The target is the HNH endonuclease from Takahashivirus.

Target sequence: MGKIIAEHIDRTTLKESVLIPEHEERKESSTFRKSKKRLKEDGHYKCWICENTEHLEVHHFLCSWSMQNVCDYDKLKELVELFDIYGYGKKLNEVPITTVDDIRNLIVLCLKHHRQTFTGIHELTFPTWILQKVTKTDREVVIDEDAV

Starting binder sequence: SLKEKFDRVVSRIGDPEAAKELRDAFDEFAEAKNENGEELQRAALTLLILAHMIFKENGLLGDFDDPNDESGEVQQFLDKLFDILVDILEKNQ

Backbone model:
């Protein structure tokens, strides 16, 4: 087991924070490596936005690594397969999603289209309120700053 | 309208290259709106991703005007765009 990052709050805006649950420090899993390899083999290793082939990274699409322990993987599957950005949702429809590193939750972006910020959850591709759509029903992860 | 919401929020972006990229993405989405299928889906998703990234980078995801006002203009634009994208995707399934 790798190093554990404790549950904490990350301020995303002046009014909203995200409760980041306890999770293992990010490591490149075997699933992530397999997913990246498949993206390359299938011709998807280019920026999804602009198709630039330089300075690429593979990012989590709807649910980040830090949020994995509160993820409802059935809800994640439904939503990423609705977007189906590379078509893997149709191909893997019968296969459950059990990790945020599943290819259906990955997107390739160049440095221009994945800009870092100082919000503390810069690894998210989508707006933070979408996290509630893919988290377990009994977990509140987007909190109003005034409620604290 | 969505265009009116967009025009207000995009005007807040100080970086002219970022604003131009976002305006170009909105124009492509608006042109694709009279189409169906994958072109519309891709244009809408591209716009959502770019808008979120650009507004976040420019510090515009929060609404500073009224903490009791549900009308955060950037958030409302992104919410509306997300709802439109989901509706498009569900109709094409």
């Amino acid at each position: 087991m790798g190093k554990i990052i404790a549950e904490h709050i990350d301020r995303t805006t002046l009014k909203e924070s995200v409760l980041i649950p306890e999770h293992e420090e990010r490591k490149e899993s075997s699933t992530f490596r397999k997913s990246k390899k498949r993206l390359k083999e299938d011709g998807h290793y280019k920026c999804w936005i602009c198709e630039n082939t330089e300075h690429l990274e593979v990012h989590h699409f709807l649910c980040s690594w830090s949020m994995q322990n509160v993820c409802d993987y059935d809800k994640l599957k439904e939503l990423v397969e609705l977007f189906d950005i590379y078509g893997y949702g149709k191909k893997l429809n019968e296969v459950p999603i059990t990790t945020v590193d599943d290819i259906r939750n990955l997107i390739v972006l160049c440095l221009k289209h994945h800009r870092q910020t100082f919000t503390g959850i810069h690894e998210l591709t989508f707006p933070t309120w979408i996290l509630q759509k893919v988290t377990k029903t009994d977990r509140e992860v987007v909190i109003d700053e005034d409620a604290v | 309208s969505l265009k009116e919401k967009f025009d207000r929020v995009v005007s807040r972006i100080g970086d002219p290259e970022a604003a131009k990229e976002l305006r170009d993405a909105f124009d492509e989405f608006a042109e694709a709106k009279n189409e169906n299928g994958e072109e519309l889906q891709r244009a809408a998703l591209t716009l959502l991703i770019l808008a979120h990234m650009i507004f976040k980078e420019n510090g515009l995801l929060g609404d500073f005007d009224d903490p009791n006002d549900e009308s955060g203009e950037v958030q409302q634009f992104l919410d509306k765009l997300f709802d439109i994208l989901v509706d498009i995707l569900e109709k094409n399934q």

Every structure and every effect on binding described here is predicted by computation, and none is measured.

## Round 1

L50H with F82E is predicted to be strongly deleterious. Originally, Leu50 in binder helix 3 rests against target Ile49 and His113, and Phe82 in helix 4 against target Phe83, Ile130 and Lys133. The variant cannot be placed with confidence, so its contacts are unknown. Polar groups plausibly suit these largely hydrophobic sites poorly. The starting design remains the running best.

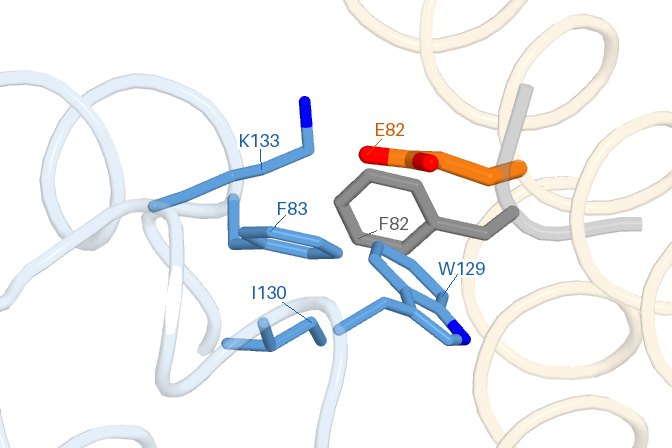
F82E beside target Phe83, Trp129, Ile130 and Lys133, with the old side chain gray, the new one orange and target residues blue. Throughout, dashed lines are the polar contacts of just the one model drawn; the text goes by what most predictions agree on, which may be fewer bonds.

## Round 2

A18G with L61V is predicted to be neutral. Binder Ala18, in helix 2, only grazes target Arg115, and the loop residue Leu61 only grazes target Thr13. Neither smaller replacement keeps a steady contact, but there was little to lose. Neither is kept.

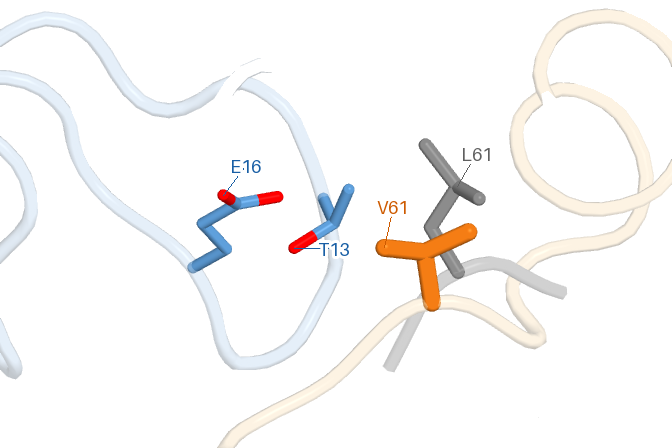
L61V near target Thr13 and Glu16.

## Round 3

E21Q, E57T and G62A make a design that is much less likely to bind, by the model. Binder Glu21 (helix 2) and Glu57 (helix 3) both form salt bridges with target Arg115. Gln21 still hydrogen-bonds there and Thr57 still touches it, but neither is charged. The loop change hardly alters its contact. Leaving Arg115 without an acidic partner is a likely cause, and all three substitutions are dropped.

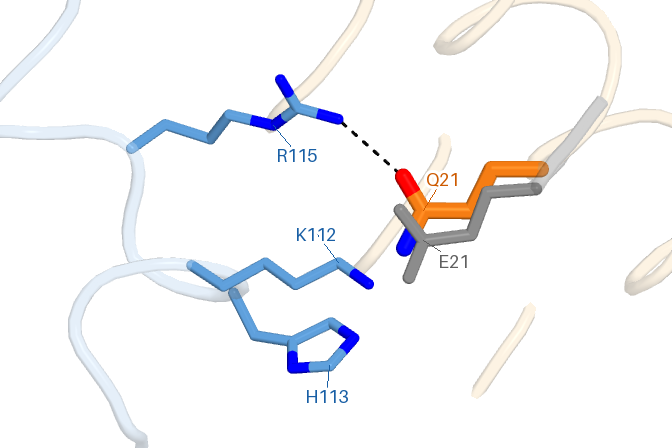
E21Q with target Lys112, His113 and Arg115.

## Round 4

The pair I49V and E57I is predicted to be deleterious. Binder Ile49, in helix 3, nestles among target Trp48, Ile49, Thr125 and Phe126. Valine, one carbon smaller, reaches only Phe126. Binder Ile57 still touches target Arg115 but cannot form a salt bridge. Either loss could matter, and the running best stands.

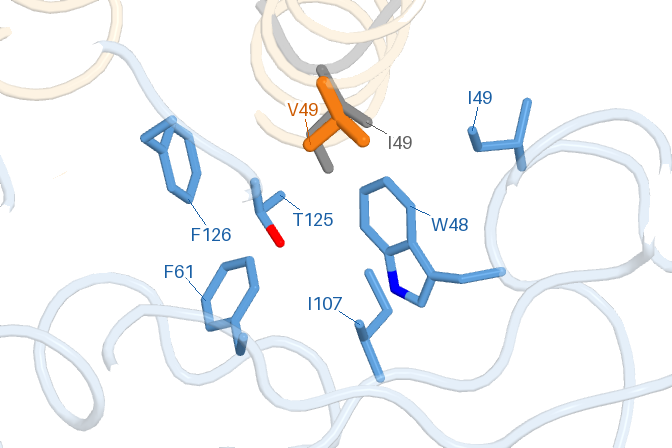
I49V among target Trp48, Ile49, Phe61, Ile107, Thr125 and Phe126.

## Round 5

With R42Q and F82I, the binder is less likely to bind, by the model. Gln42, in helix 3, stays against target Trp48 but lacks the arginine's hydrogen bond to its backbone. Binder Ile82 meets target Pro127 and Trp129 in place of Phe83, Ile130 and Lys133, suggesting that a smaller hydrophobic group cannot stand in for the ring. The pair is discarded.

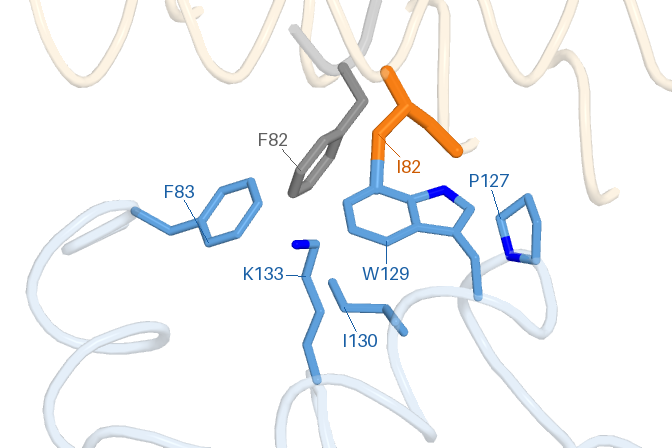
F82I with target Phe83, Pro127, Trp129, Ile130 and Lys133.

## Round 6

A18D with T46K is predicted to be beneficial. Binder Asp18 turns a glancing contact with target Arg115 into a salt bridge, while Glu57 loses its own bridge there. In helix 3, Thr46 touched only target Ile49, whereas the long lysine chain also lies against target Trp48. Either gain could be responsible. Both substitutions enter the running best.

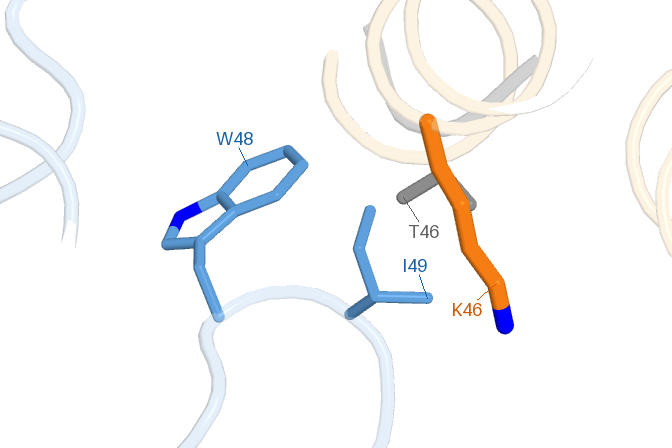
T46K beside target Trp48 and Ile49.

## Round 7

H52R plus L89V is predicted to be deleterious. His52, in binder helix 3, hydrogen-bonds to the backbone of target Thr125 and leans on Phe126 and Pro127. Arginine retains only the Phe126 contact. In helix 4, shortening Leu89 to valine keeps target Leu82 but loses Phe83. Both sites appear less well filled, and neither substitution is retained.

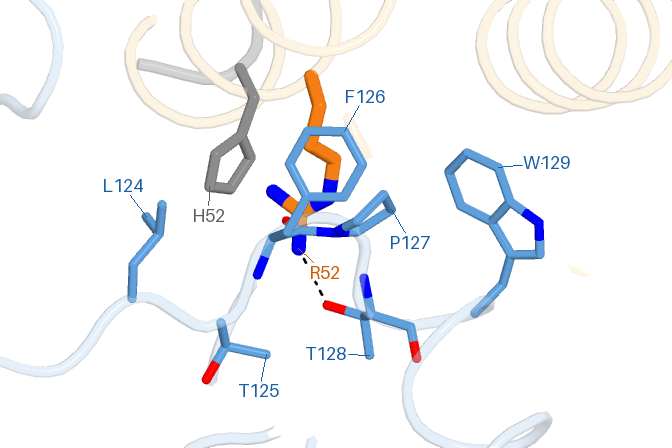
H52R along target Leu124 to Trp129.

## Round 8

By the model, E57F with Q93I leaves the binder about as likely to bind. Binder Phe57 touches target Arg115 and the terminal Ile93 touches target Leu82, as their predecessors did. Extra hydrophobicity here seems to add little, so the running best is unchanged.

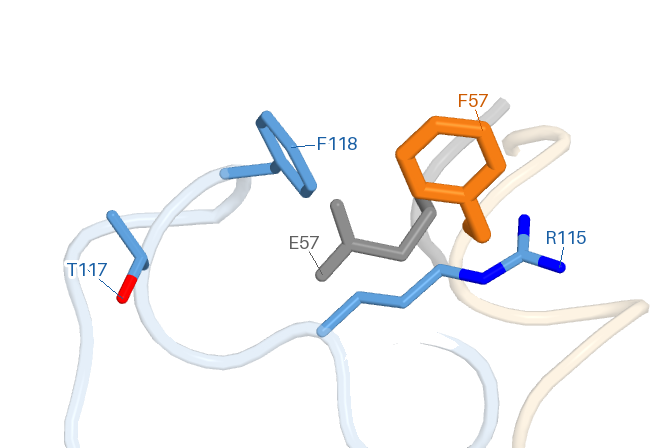
E57F near target Arg115, Thr117 and Phe118.

## Round 9

The combination of D18P, K46Y and E57D is predicted to be strongly deleterious. Binder Pro18 gives up the salt bridge to target Arg115 and may disturb its helix, while Tyr46 loses target Trp48. Binder Glu21 and Leu50 also let go of target His113. A new bridge from binder Asp57 to Arg115 apparently cannot compensate, and the set is dropped.

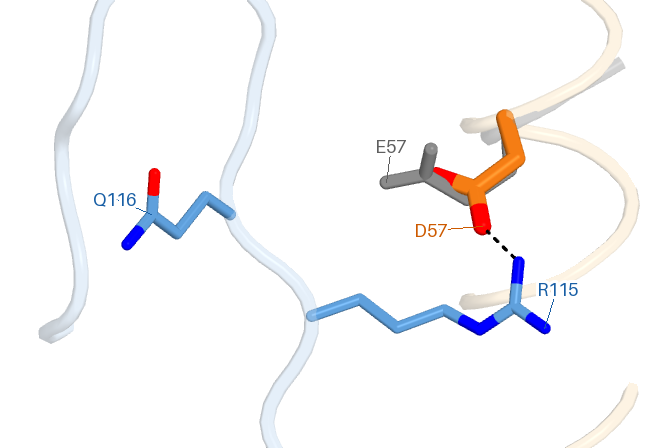
E57D near target Arg115 and Gln116, with the old binder laid onto the new pose.

## Round 10

H52S with D63T is predicted to be neutral. Binder Ser52 loses the hydrogen bond to target Thr125 but stays against Phe126 and Pro127. In the binder loop, Thr63 trades target Arg11 and Leu14, including the Arg11 salt bridge, for Ile143. The pose shifts, and new contacts may offset the losses, so the Thr125 bond does not look indispensable. Neither change is carried forward.

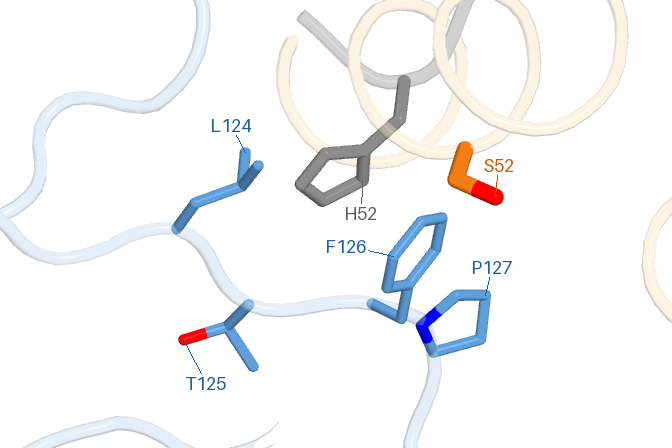
H52S along target Leu124 to Pro127.

## Round 11

F64N and L85K leave the design less likely to bind, by the model. The binder's loop position 64 goes from no steady contact to brushing target Leu14 and Lys15. In helix 4, Lys85 touches target Phe83 as leucine did, but brings a charge to a hydrophobic surface, which may be the cost. The running best stays.

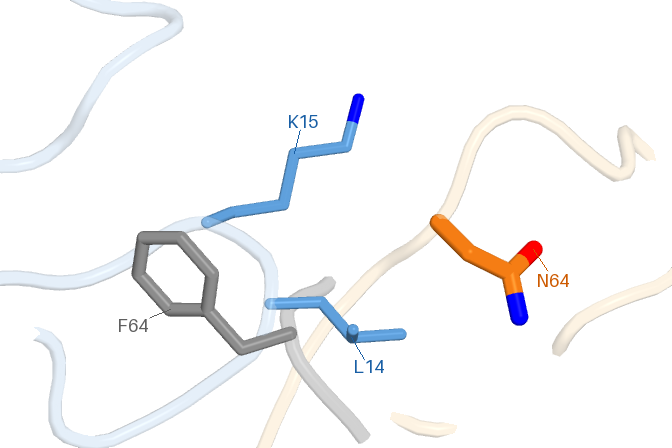
F64N near target Leu14 and Lys15, with the old binder laid onto the new pose.

## Round 12

Together, M53E, E57A and F82W are predicted to be beneficial. Met53, in binder helix 3, simply rested against target His113 and Arg115. Glutamate adds contact with His114, a salt bridge to Arg115 and a hydrogen bond to that arginine's backbone. Binder Ala57 still touches Arg115, and removing its charge may ease crowding among the acids.

Binder Trp82 keeps the phenylalanine's current partners, target Phe126, Trp129, Ile130 and Lys133, and its larger ring also reaches Leu79 and Phe83. Binder Glu21 gains a salt bridge to target Lys112. The credit cannot be divided, and all three substitutions join the running best.

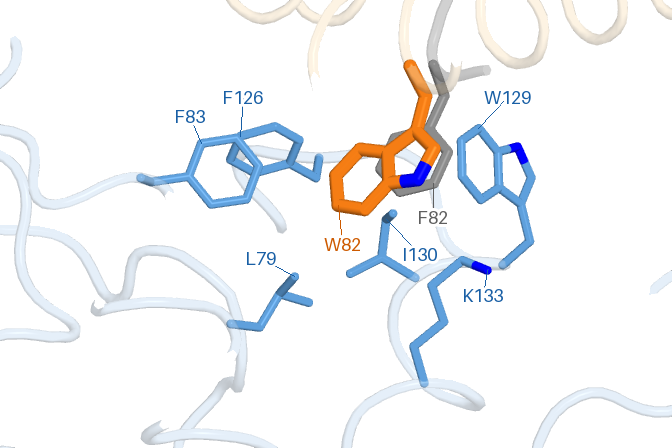
F82W among target Leu79, Phe83, Phe126, Trp129, Ile130 and Lys133.

## Round 13

H52D, L60G and E90R are jointly predicted to be deleterious. Binder Asp52 loses the histidine's hold on target Thr125 and Phe126, keeping only Pro127. Gly60, in the loop, merely skims target Thr13. Arg90, in helix 4, gains a salt bridge to target Glu78, which seemingly does not offset the losses. None is adopted.

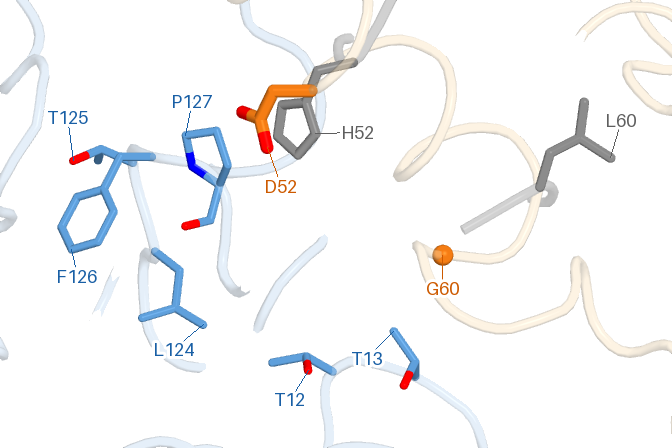
H52D and L60G with target Thr12, Thr13 and Leu124 to Pro127.

## Round 14

A binder carrying E17D and H52D is less likely to bind, by the model. Position 17, in helix 2, has no steady target contact before or after, which points to Asp52. It scarcely reaches target Thr125 and Phe126, and binder Lys56 loses its hydrogen bond to the backbone of target His122. A carboxylate probably sits poorly beside nonpolar rings and backbone carbonyls. The running best holds.

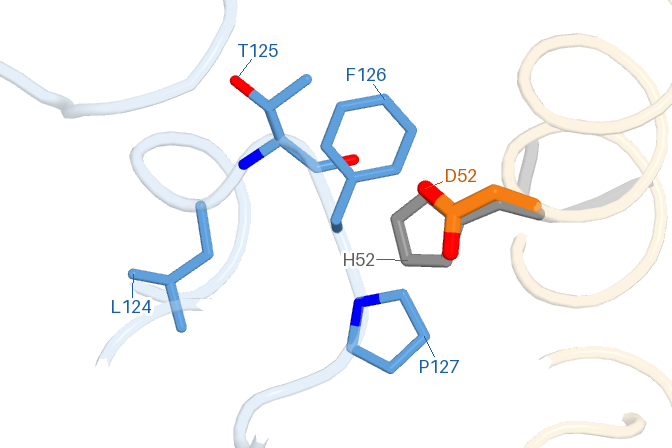
H52D beside target Leu124 to Pro127.

## Round 15

L48F, A57E and W82S are predicted to be strongly deleterious as a group. Binder Phe48, in helix 3, adds target Pro127 to its Phe126 contact, and Glu57 touches target Arg115 without a salt bridge. Binder Ser82 hydrogen-bonds to target Trp129 but abandons the rest of the tryptophan's site. That vacancy is the likeliest cause, and the variant is set aside.

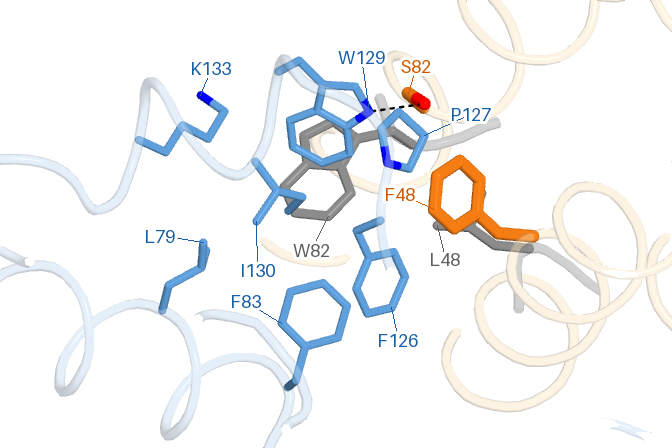
W82S and L48F with target Leu79, Phe83, Phe126, Pro127, Trp129, Ile130 and Lys133.

## Round 16

Pairing H52D with D66N is predicted to be deleterious. Binder Asp52 stays against target Phe126 and Pro127, but the hydrogen bond to Thr125 goes, as does that from binder Lys56 to target His122. The loop substitution forfeits only a faint contact with target Leu14, so Asp52 is again the suspect. Neither is kept.

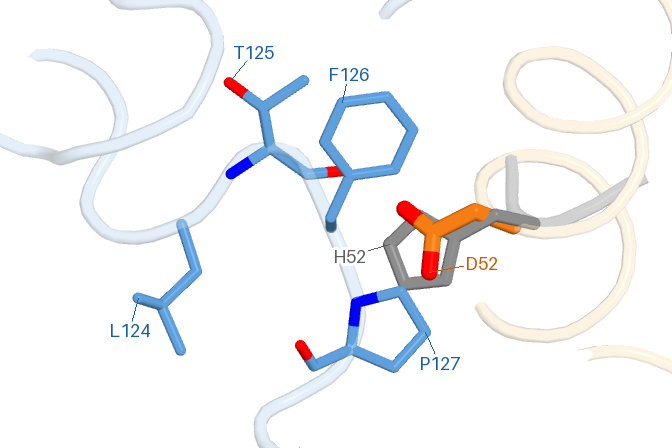
H52D against target Leu124 to Pro127.

## Round 17

With I49T, H52D and F64V, the design is far less likely to bind, by the model. No reliable pose emerges to explain this. In the running best, binder Ile49 and His52 share target Thr125 and Phe126, while Phe64 lies against target Arg11 and Leu14. Shrinking all three and adding polarity at the center plausibly undermines the interface. The set is dropped.

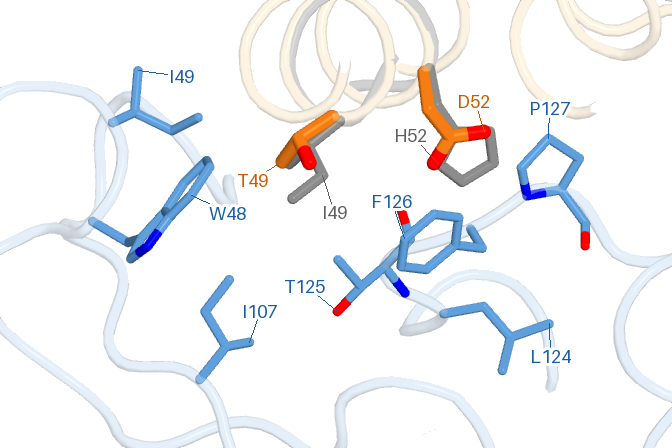
I49T and H52D with target Trp48, Ile49, Ile107 and Leu124 to Pro127, the variant laid onto the earlier design's pose.

## Round 18

I54K, K56R and Q93M are predicted to be deleterious in combination. In helix 3, Lys56 hydrogen-bonds to the backbone of target His122 and Leu124, whereas arginine bonds to that of Arg115. Binder Lys54 brings a positive charge near target Lys112, and Met93 keeps the contact with target Leu82. Lost backbone bonds or charge repulsion could explain the result. None is adopted.

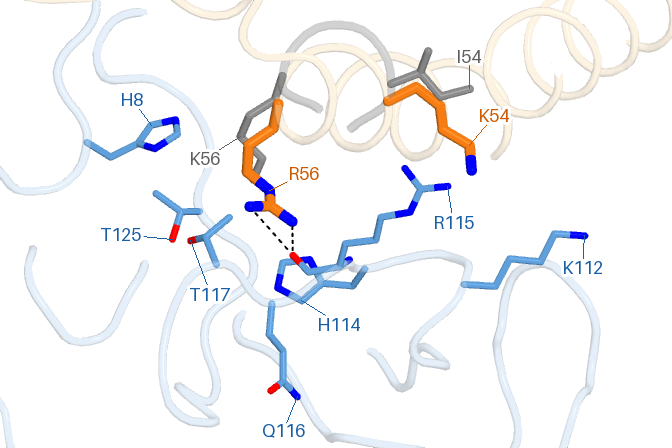
K56R and I54K with target His8, Lys112, His114, Arg115, Gln116, Thr117 and Thr125.

## The resulting design

The best design overall comes from round 12 and carries A18D, T46K, M53E, E57A and F82W. By the model, it is far more likely to bind than the starting design, and its interface is predicted with confidence.

Final sequence: SLKEKFDRVVSRIGDPEDAKELRDAFDEFAEAKNENGEELQRAALKLLILAHEIFKANGLLGDFDDPNDESGEVQQFLDKLWDILVDILEKNQ

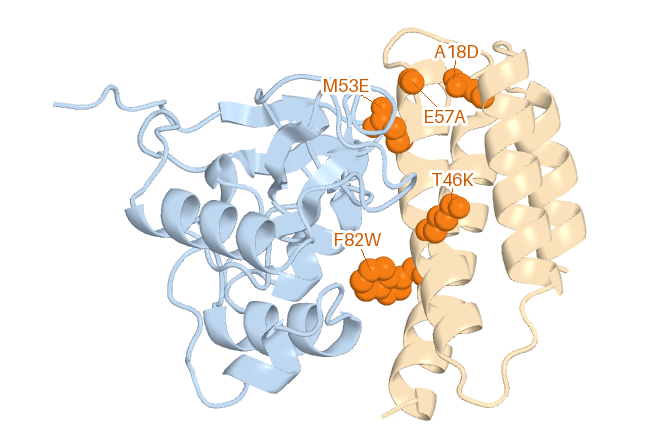
The final complex, with the target pale blue, the binder pale orange and side chains that differ from the start as orange spheres.

## What the target wants

The predictions favor a well-filled hydrophobic center. Binder Leu45, Leu48 and Ile49 cover the surface around target Trp48 and Phe126, with the long Lys46 alongside. Position 82 suits a large aromatic, with tryptophan spanning from target Leu79 to Lys133, and leucines at 85 and 89 cover target Phe83.

Beside this center, the predictions favor acids at binder positions 18, 21 and 53, facing target Lys112, His113 and Arg115. Binder His52 and Lys56 supply hydrogen bonds to the target backbone between His122 and Thr125. Position 57 appears tolerant once other acids engage Arg115.

Though always tested alongside other substitutions, the changes to avoid are smaller or polar residues at binder positions 49 and 82, a charge at 52 or 85, and removal of the acids facing target Arg115.